The target, 5-hydroxyisourate hydrolase, is an enzyme of uric acid breakdown. The site is a stretch of beta sheet, its neighboring loops and the C-terminal tail.

Target sequence: MSGLSTHVLDAVTGKPAAGIRVALFRATDGEIAAADTNTDGRVPELLPGPIDAGNYRLSFDTGSYFETLGTETFYPEVSISFVVDDPDAHYHVPLLLSPFAYSTYRGS

Starting minibinder, 71 residues: SEVKNFLNRLDFLLDFAKHLRKQLPAHYFRLERAVRLLKRMIREVKKDGVVTAEQKKEAQEVVDEIHEINQ

Modelled complex:
């Protein structure tokens, strides 16, 4: 119910982007969690809830992912900063990833 | 399988488009069109059990449109 999750779709291949290292940083604490996306392109629980209020940053190692595929990319990394204001809420931060563009939103 | 992966792609894009449609009223009609197109493709692929070249092109166009709107 609570906690932090993500999901990465490789928009060029149309496949889940498996094996991307995703790290979570808290502004005051540095890196506090990390995991690789699974075969569905997901990290179902990068951080269990409740999540302390504050400013956070997700970092996706997209450079290594595309390097493994032999694909040129504009992004050695994709970094998404967001605010947690309700520790009991669920935070889902998906990434639609292309080599030269990305999009994100707060999902559920 | 190609069908399962494509349906997963369409489901991801559908959720994304629905969310953006709610959050970005200035783009409502573009995103509503994308939502309807994605739903149609899901029905067709589930019914036919195959993914066509036209469906792959249409899905890529939705990706490109989402990236454009979200920039």
């Amino acid at each position: 119910m609570s906690g932090l999750s993500t999901h990465v779709l490789d928009a060029v291949t149309g496949k889940p982007a498996a094996g991307i290292r995703v790290a979570l940083f808290r502004a005051t604490d540095g890196e506090i969690a990390a995991a690789d996306t699974n075969t569905d392109g997901r990290v179902p629980e990068l951080l269990p809830g409740p999540i302390d209020a504050g400013n956070y940053r997700l970092s996706f190692d997209t450079g290594s992912y595309f390097e493994t595929l032999g694909t040129e990319t504009f992004y050695p990394e994709v970094s998404i900063s967001f605010v947690v204001d309700d520790p009991d809420a669920h935070y889902h931060v998906p990434l639609l990833l292309s080599p030269f563009a990305y999009s994100t939103y707060r999902g559920s | 399988s190609e069908v399962k992966n494509f349906l997963n792609r369409l489901d991801f894009l559908l959720d994304f488009a629905k969310h953006l449609r709610k959050q970005l009223p200035a783009h409502y009609f573009r995103l509503e069109r994308a939502v309807r197109l994605l739903k149609r493709m899901i029905r067709e692929v589930k019914k036919d059990g195959v993914v066509t070249a036209e469906q792959k092109k249409e899905a890529q166009e939705v990706v490109d449109e989402i990236h454009e709107i979200n920039q």

The binder meets this site with its first and third helices. Each mutant is built on the best design so far, the baseline, and its substitutions carry forward only if it improves on it. All structures and outcomes are computational predictions, not measurements.

The first mutant changes Phe12 to Ile and Val63 to Asn. Phe12, on helix 1, sits against target His7, Leu9, Pro94 and Leu96; Val63, on helix 3, meets target Ala11. Predicted affinity trails the baseline's. No reliable pose emerges, but lost nonpolar contact is a plausible cause.

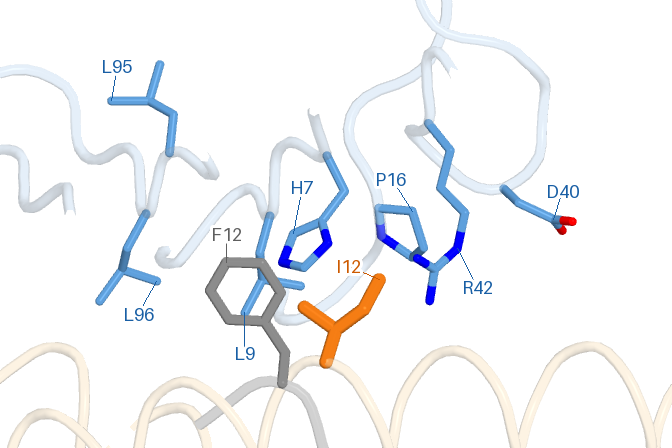
Phe12 to Ile near target His7, Leu9 and Leu96, with the old side chain gray, the new orange and target residues blue. In every panel, a dashed line is a polar contact in that particular model; the text counts only contacts that most of the models share.

Next, Phe12 to Tyr alters that same ring, while His19 to Trp replaces a helix 1 contact with target Tyr105. The computed verdict is a loss. The binder's placement is uncertain, though either larger side chain might crowd the interface.

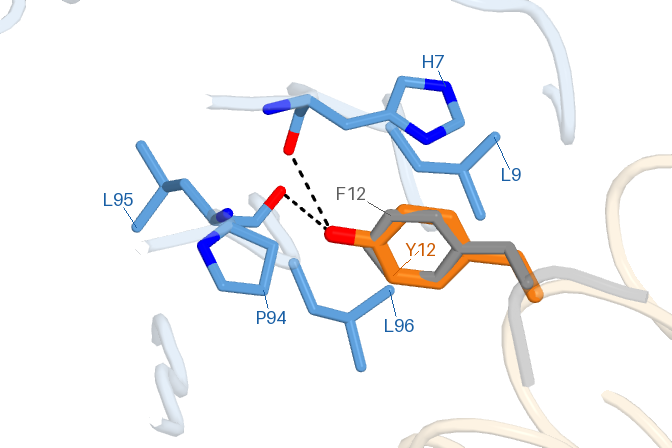
Phe12 to Tyr beside target His7, Leu9 and Leu96.

Arg9 to Leu comes with His19 to Phe. Arg9, on helix 1, touches target Leu9 and Gly14 and hydrogen-bonds to the target's Ala11 backbone. Relative to the baseline, predicted binding is about equivalent, so neither is kept. Both replacements preserve their predecessors' packing, suggesting the arginine's hydrogen bond is dispensable.

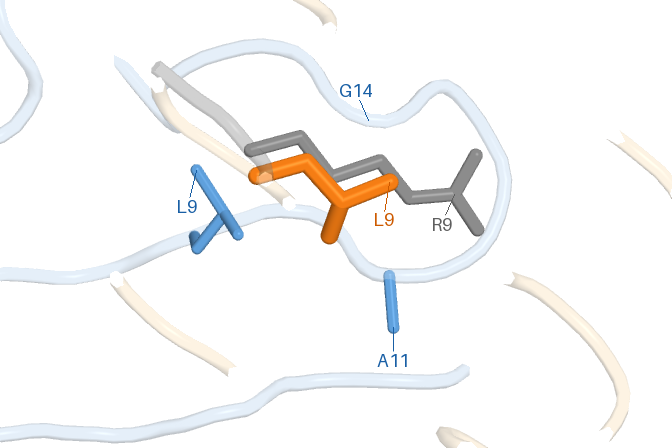
Arg9 to Leu beside target Leu9, Ala11 and Gly14.

Phe16 to Asp is paired with Gln71 to Arg. Phe16, on helix 1, lies across target Leu96, Ser103, Thr104 and Tyr105; terminal Gln71 has no lasting contact. Following these substitutions, the target should be bound far worse. There is no dependable pose, but burying a charge against that leucine would probably be costly.

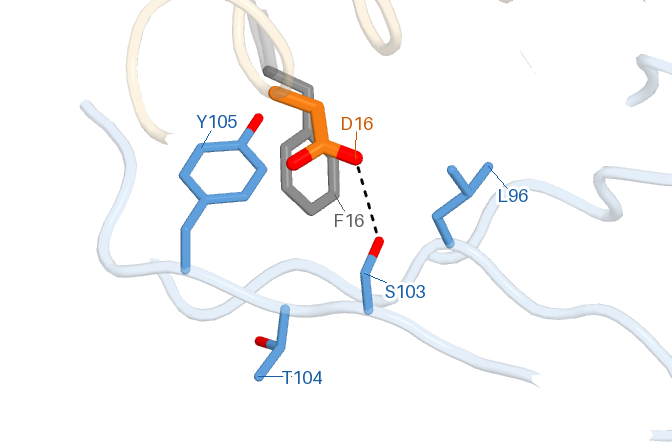
Phe16 to Asp beside target Leu96 and Tyr105.

Phe16 to Tyr arrives with Asp15 to Lys, replacing a hydrogen-bond partner of target Tyr105. This sequence is predicted to bind more loosely. Without a trustworthy pose, the charge reversal and the added hydroxyl are both suspects.

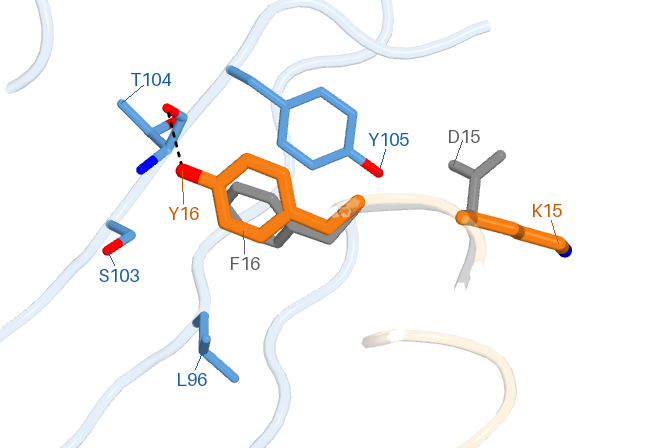
Phe16 to Tyr and Asp15 to Lys near target Leu96 and Tyr105.

The same positions now take Phe16 to Tyr and Asp15 to Thr. There is reason to expect weaker binding. Placement is again unresolved, and since both mutants add tyrosine and remove aspartate, the cause stays ambiguous.

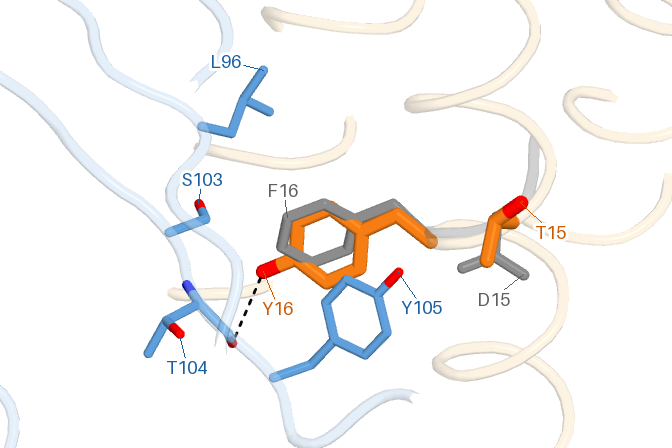
Phe16 to Tyr and Asp15 to Thr near target Leu96 and Tyr105.

Asn5 to Asp joins Arg9 to Met. Asn5, a turn before the arginine, only grazes target Gly14, Lys15 and Pro16. Predicted affinity far exceeds the baseline's, and both are kept. Asp5 rests against target Lys15, perhaps helped by opposite charges, while Met9 offers target Leu9 and Gly14 a flexible nonpolar chain. Their contributions cannot be separated.

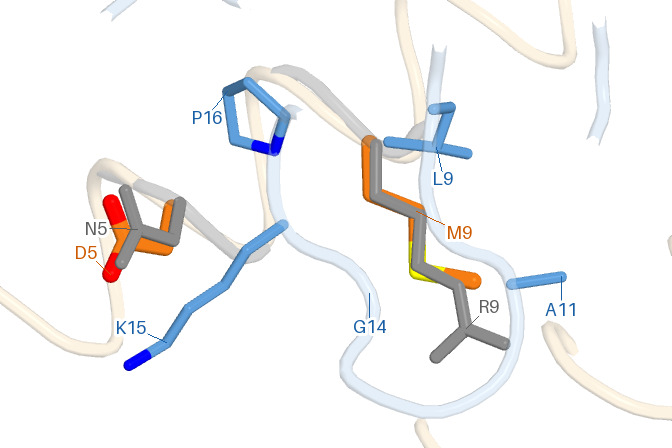
Arg9 to Met and Asn5 to Asp near target Leu9, Gly14 and Lys15.

Phe16 to Leu and, on helix 3, Ile66 to Lys both alter residues touching target Leu96. The modelled verdict is a loss. Leu16 holds only target Tyr105 and Lys66 finds no steady partner, so uncovering the target's leucine probably hurts.

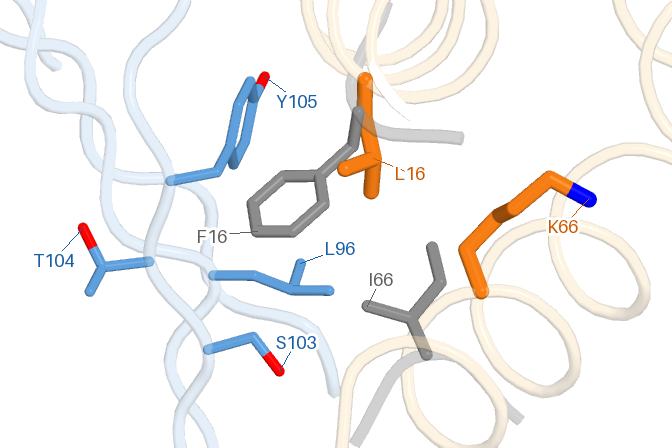
Phe16 to Leu and Ile66 to Lys near target Leu96 and Tyr105.

Helix 3 receives Gln60 to Phe and His67 to Glu. Gln60 brushes target Ala11; His67 touches target Leu96, Ala101 and Tyr102 and hydrogen-bonds to target Ser98 and Ser103. Relative to the baseline, this is a better predicted binder, and both carry forward.

Phe60 covers target Val12, Thr13 and Gly14, while Glu67 retains only target Leu96. Elsewhere, binder Lys4 gains a salt bridge to target Asp40, and binder Asn8 a hydrogen bond to target His7. Together these gains may outweigh the histidine's lost bonds.

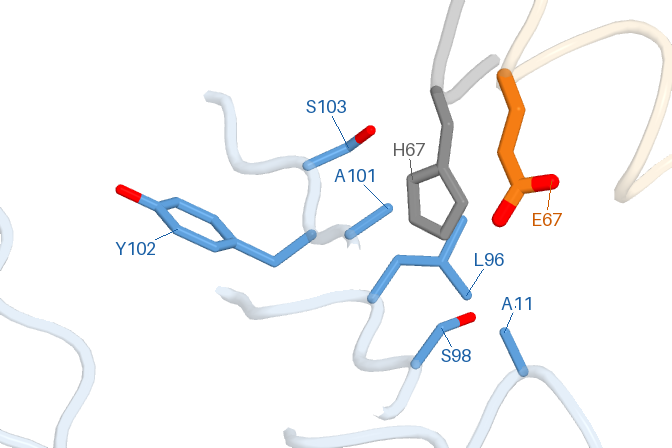
His67 to Glu near target Leu96, Ser98 and Ser103.

Phe16 to Ala, Phe60 to Leu and Asn70 to Glu replace the rings on target Leu96 and the target's Val12 loop, plus a residue skimming target Ser103 and Thr104. Afterward, the target should be bound worse. Ala16 reaches only target Tyr105 and Leu60 scarcely meets the loop; Glu70's contact with target Ser103 apparently cannot compensate.

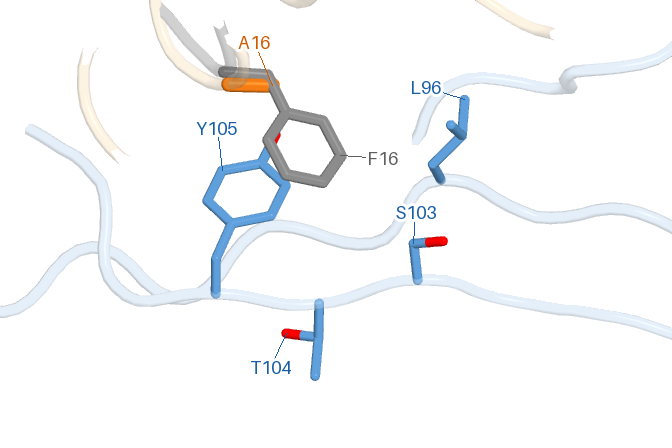
Phe16 to Ala beside target Leu96 and Tyr105.

Next come Asn8 to Ser, His19 to Gln and Val63 to Tyr. Asn8 hydrogen-bonds to target His7 and the target's Asp40 backbone, His19 lies along target Tyr105, Gly107 and Ser108, and Val63 grazes target Ala11 and Leu96. This sequence is predicted to bind far more loosely. Ser8 and Gln19 preserve hydrogen bonds and Tyr63 reaches target Leu96, so the damage may be indirect: binder Lys4 loses its salt bridge, and binder Phe16 leaves target Leu96 and Ser103.

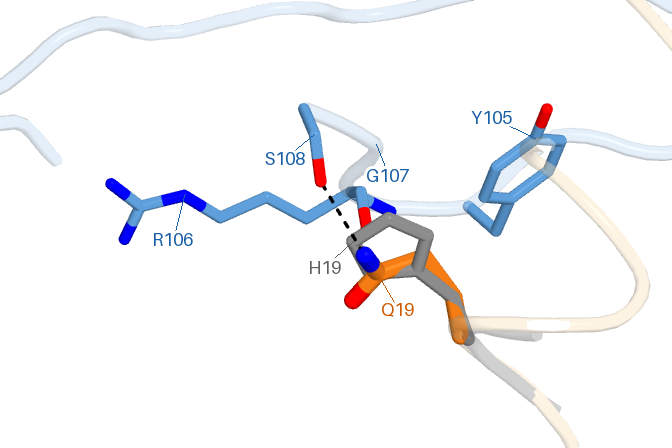
His19 to Gln beside target Tyr105, Gly107 and Ser108.

Asp5 to His accompanies Phe12 to Tyr. Asp5 now rests on target Pro16, and Phe12 fills the patch around target Leu9 and Leu96. There is reason to expect much weaker binding. Tyr12 adds hydrogen bonds to the target's backbone, but His5 makes little contact and binder Lys4's salt bridge disappears. The new bonds may not repay burying a hydroxyl.

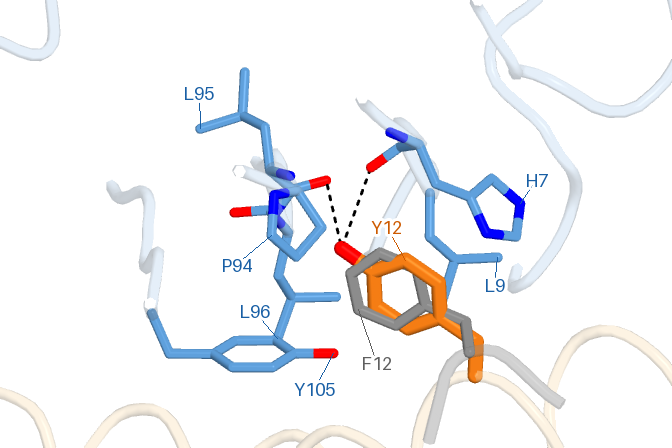
Phe12 to Tyr among target His7, Leu95 and Leu96.

Asp5 to Leu and Asp15 to Tyr replace the acid on target Pro16 and the one bonded to target Tyr105 and the target's Ser108 backbone. Predicted affinity falls far below the baseline's. Leu5 keeps its contact, but Tyr15 moves to target His92 and neighboring bonds to the tail vanish, suggesting a loosened hold there.

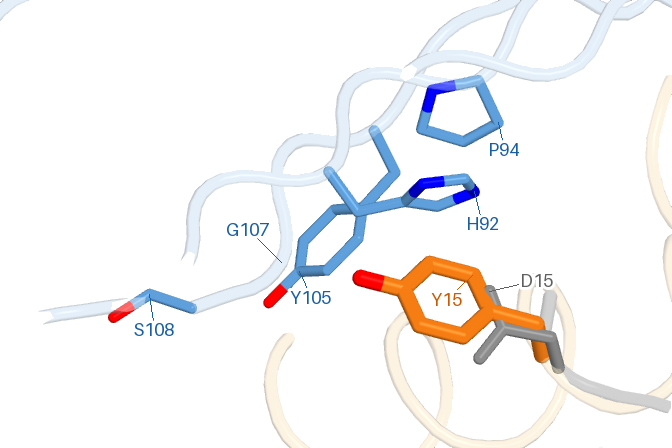
Asp15 to Tyr near target His92, Tyr105 and Ser108.

Asn8 to Tyr, Asp11 to Glu and His19 to Asn alter, respectively, a partner of target His7, a faint contact with target Arg42 and a residue lining the target's tail. The computed verdict is a large loss. Tyr8 keeps the hydrogen bonds and spreads onto target Leu9 and Pro16, possibly displacing binder Met9 and Asp5, which lose those contacts. Glu11 has no stable partner, and Asn19 touches only target Tyr105.

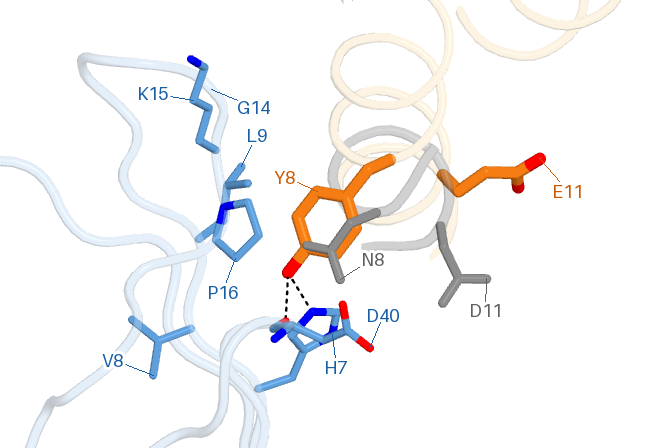
Asn8 to Tyr and Asp11 to Glu near target His7, Leu9 and Pro16.

Lys4 to Asn, Phe16 to Ile and Phe60 to Leu change the partners of target Asp40, Leu96 and the Val12 loop. Relative to the baseline, this is a far poorer predicted binder. Asn4 and Leu60 disengage and Ile16 retains only target Tyr105, so several losses probably add up.

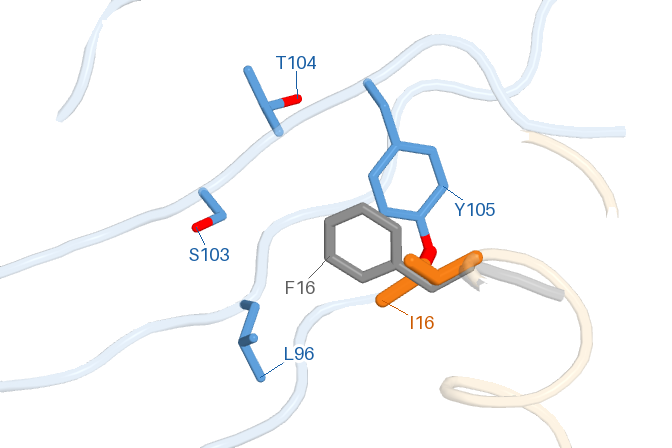
Phe16 to Ile beside target Leu96 and Tyr105.

Phe16 to Met comes with Leu10 to Ala and Lys57 to Arg. Only Phe16 steadily touches the target, at Leu96, Ser103 and Tyr105. Following these substitutions, the target should be bound better, and all are kept. Met16 spans target Leu96 and Tyr105, which Leu, Ile and Ala did not, perhaps because it is long and unbranched. Phenylalanine spanned them too, so this alone does not explain the gain. Binder Leu13 also picks up target Leu9, and binder Asn70 bonds to target Ser103.

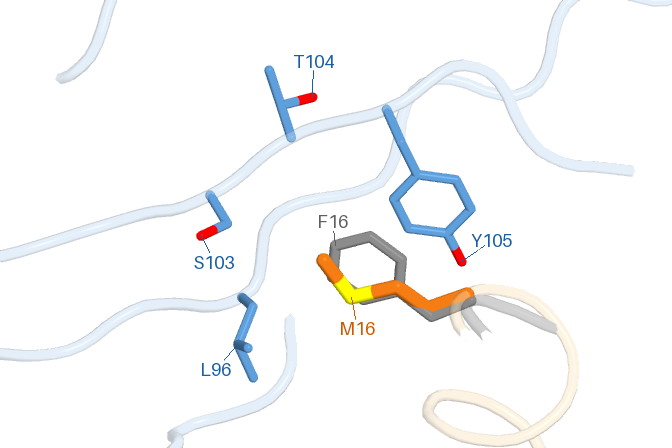
Phe16 to Met beside target Leu96 and Tyr105.

Asp5 to Ser and Asp15 to Ser replace the acids facing target Pro16 and the target's tail. This sequence is predicted to bind far more loosely. Ser5 hardly reaches the target, and Ser15 keeps only its hydrogen bond to target Tyr105. Serine may lack the necessary reach or charge.

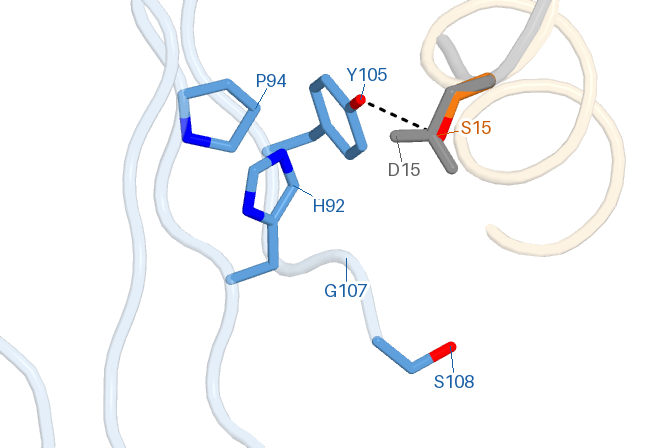
Asp15 to Ser near target Tyr105 and Ser108.

The best design combines Asn5 to Asp, Arg9 to Met, Leu10 to Ala, Phe16 to Met, Lys57 to Arg, Gln60 to Phe and His67 to Glu. It has a confidently modelled interface and is predicted to bind far better than the start.

Final sequence: SEVKDFLNMADFLLDMAKHLRKQLPAHYFRLERAVRLLKRMIREVKKDGVVTAEQKREAFEVVDEIEEINQ

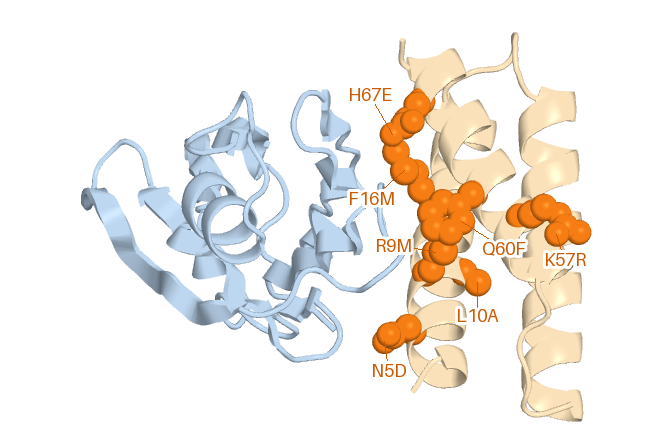
The final complex, with the target pale blue, the binder pale orange and side chains that differ from the start as orange spheres.

Because substitutions always came in groups, the preference at any one position is an inference. The predictions favor a nonpolar core on binder helix 1: Met9 against target Leu9, Phe12 in the patch between target His7 and Leu96, and Met or Phe at position 16 bridging target Leu96 and Tyr105. On helix 3, they favor an aromatic ring at position 60 over target Thr13 and Gly14.

Around that core, they favor polar partners: binder Lys4 for target Asp40, Asp5 near target Lys15 and Pro16, Asn8 for target His7, and Asp15 and His19 for the target's tail. They disfavor mutants that remove either aspartate, shrink Phe60, replace Asn8 and His19, swap Phe12 for Ile or Tyr, or put a small, branched, charged or hydroxyl-bearing side chain at position 16.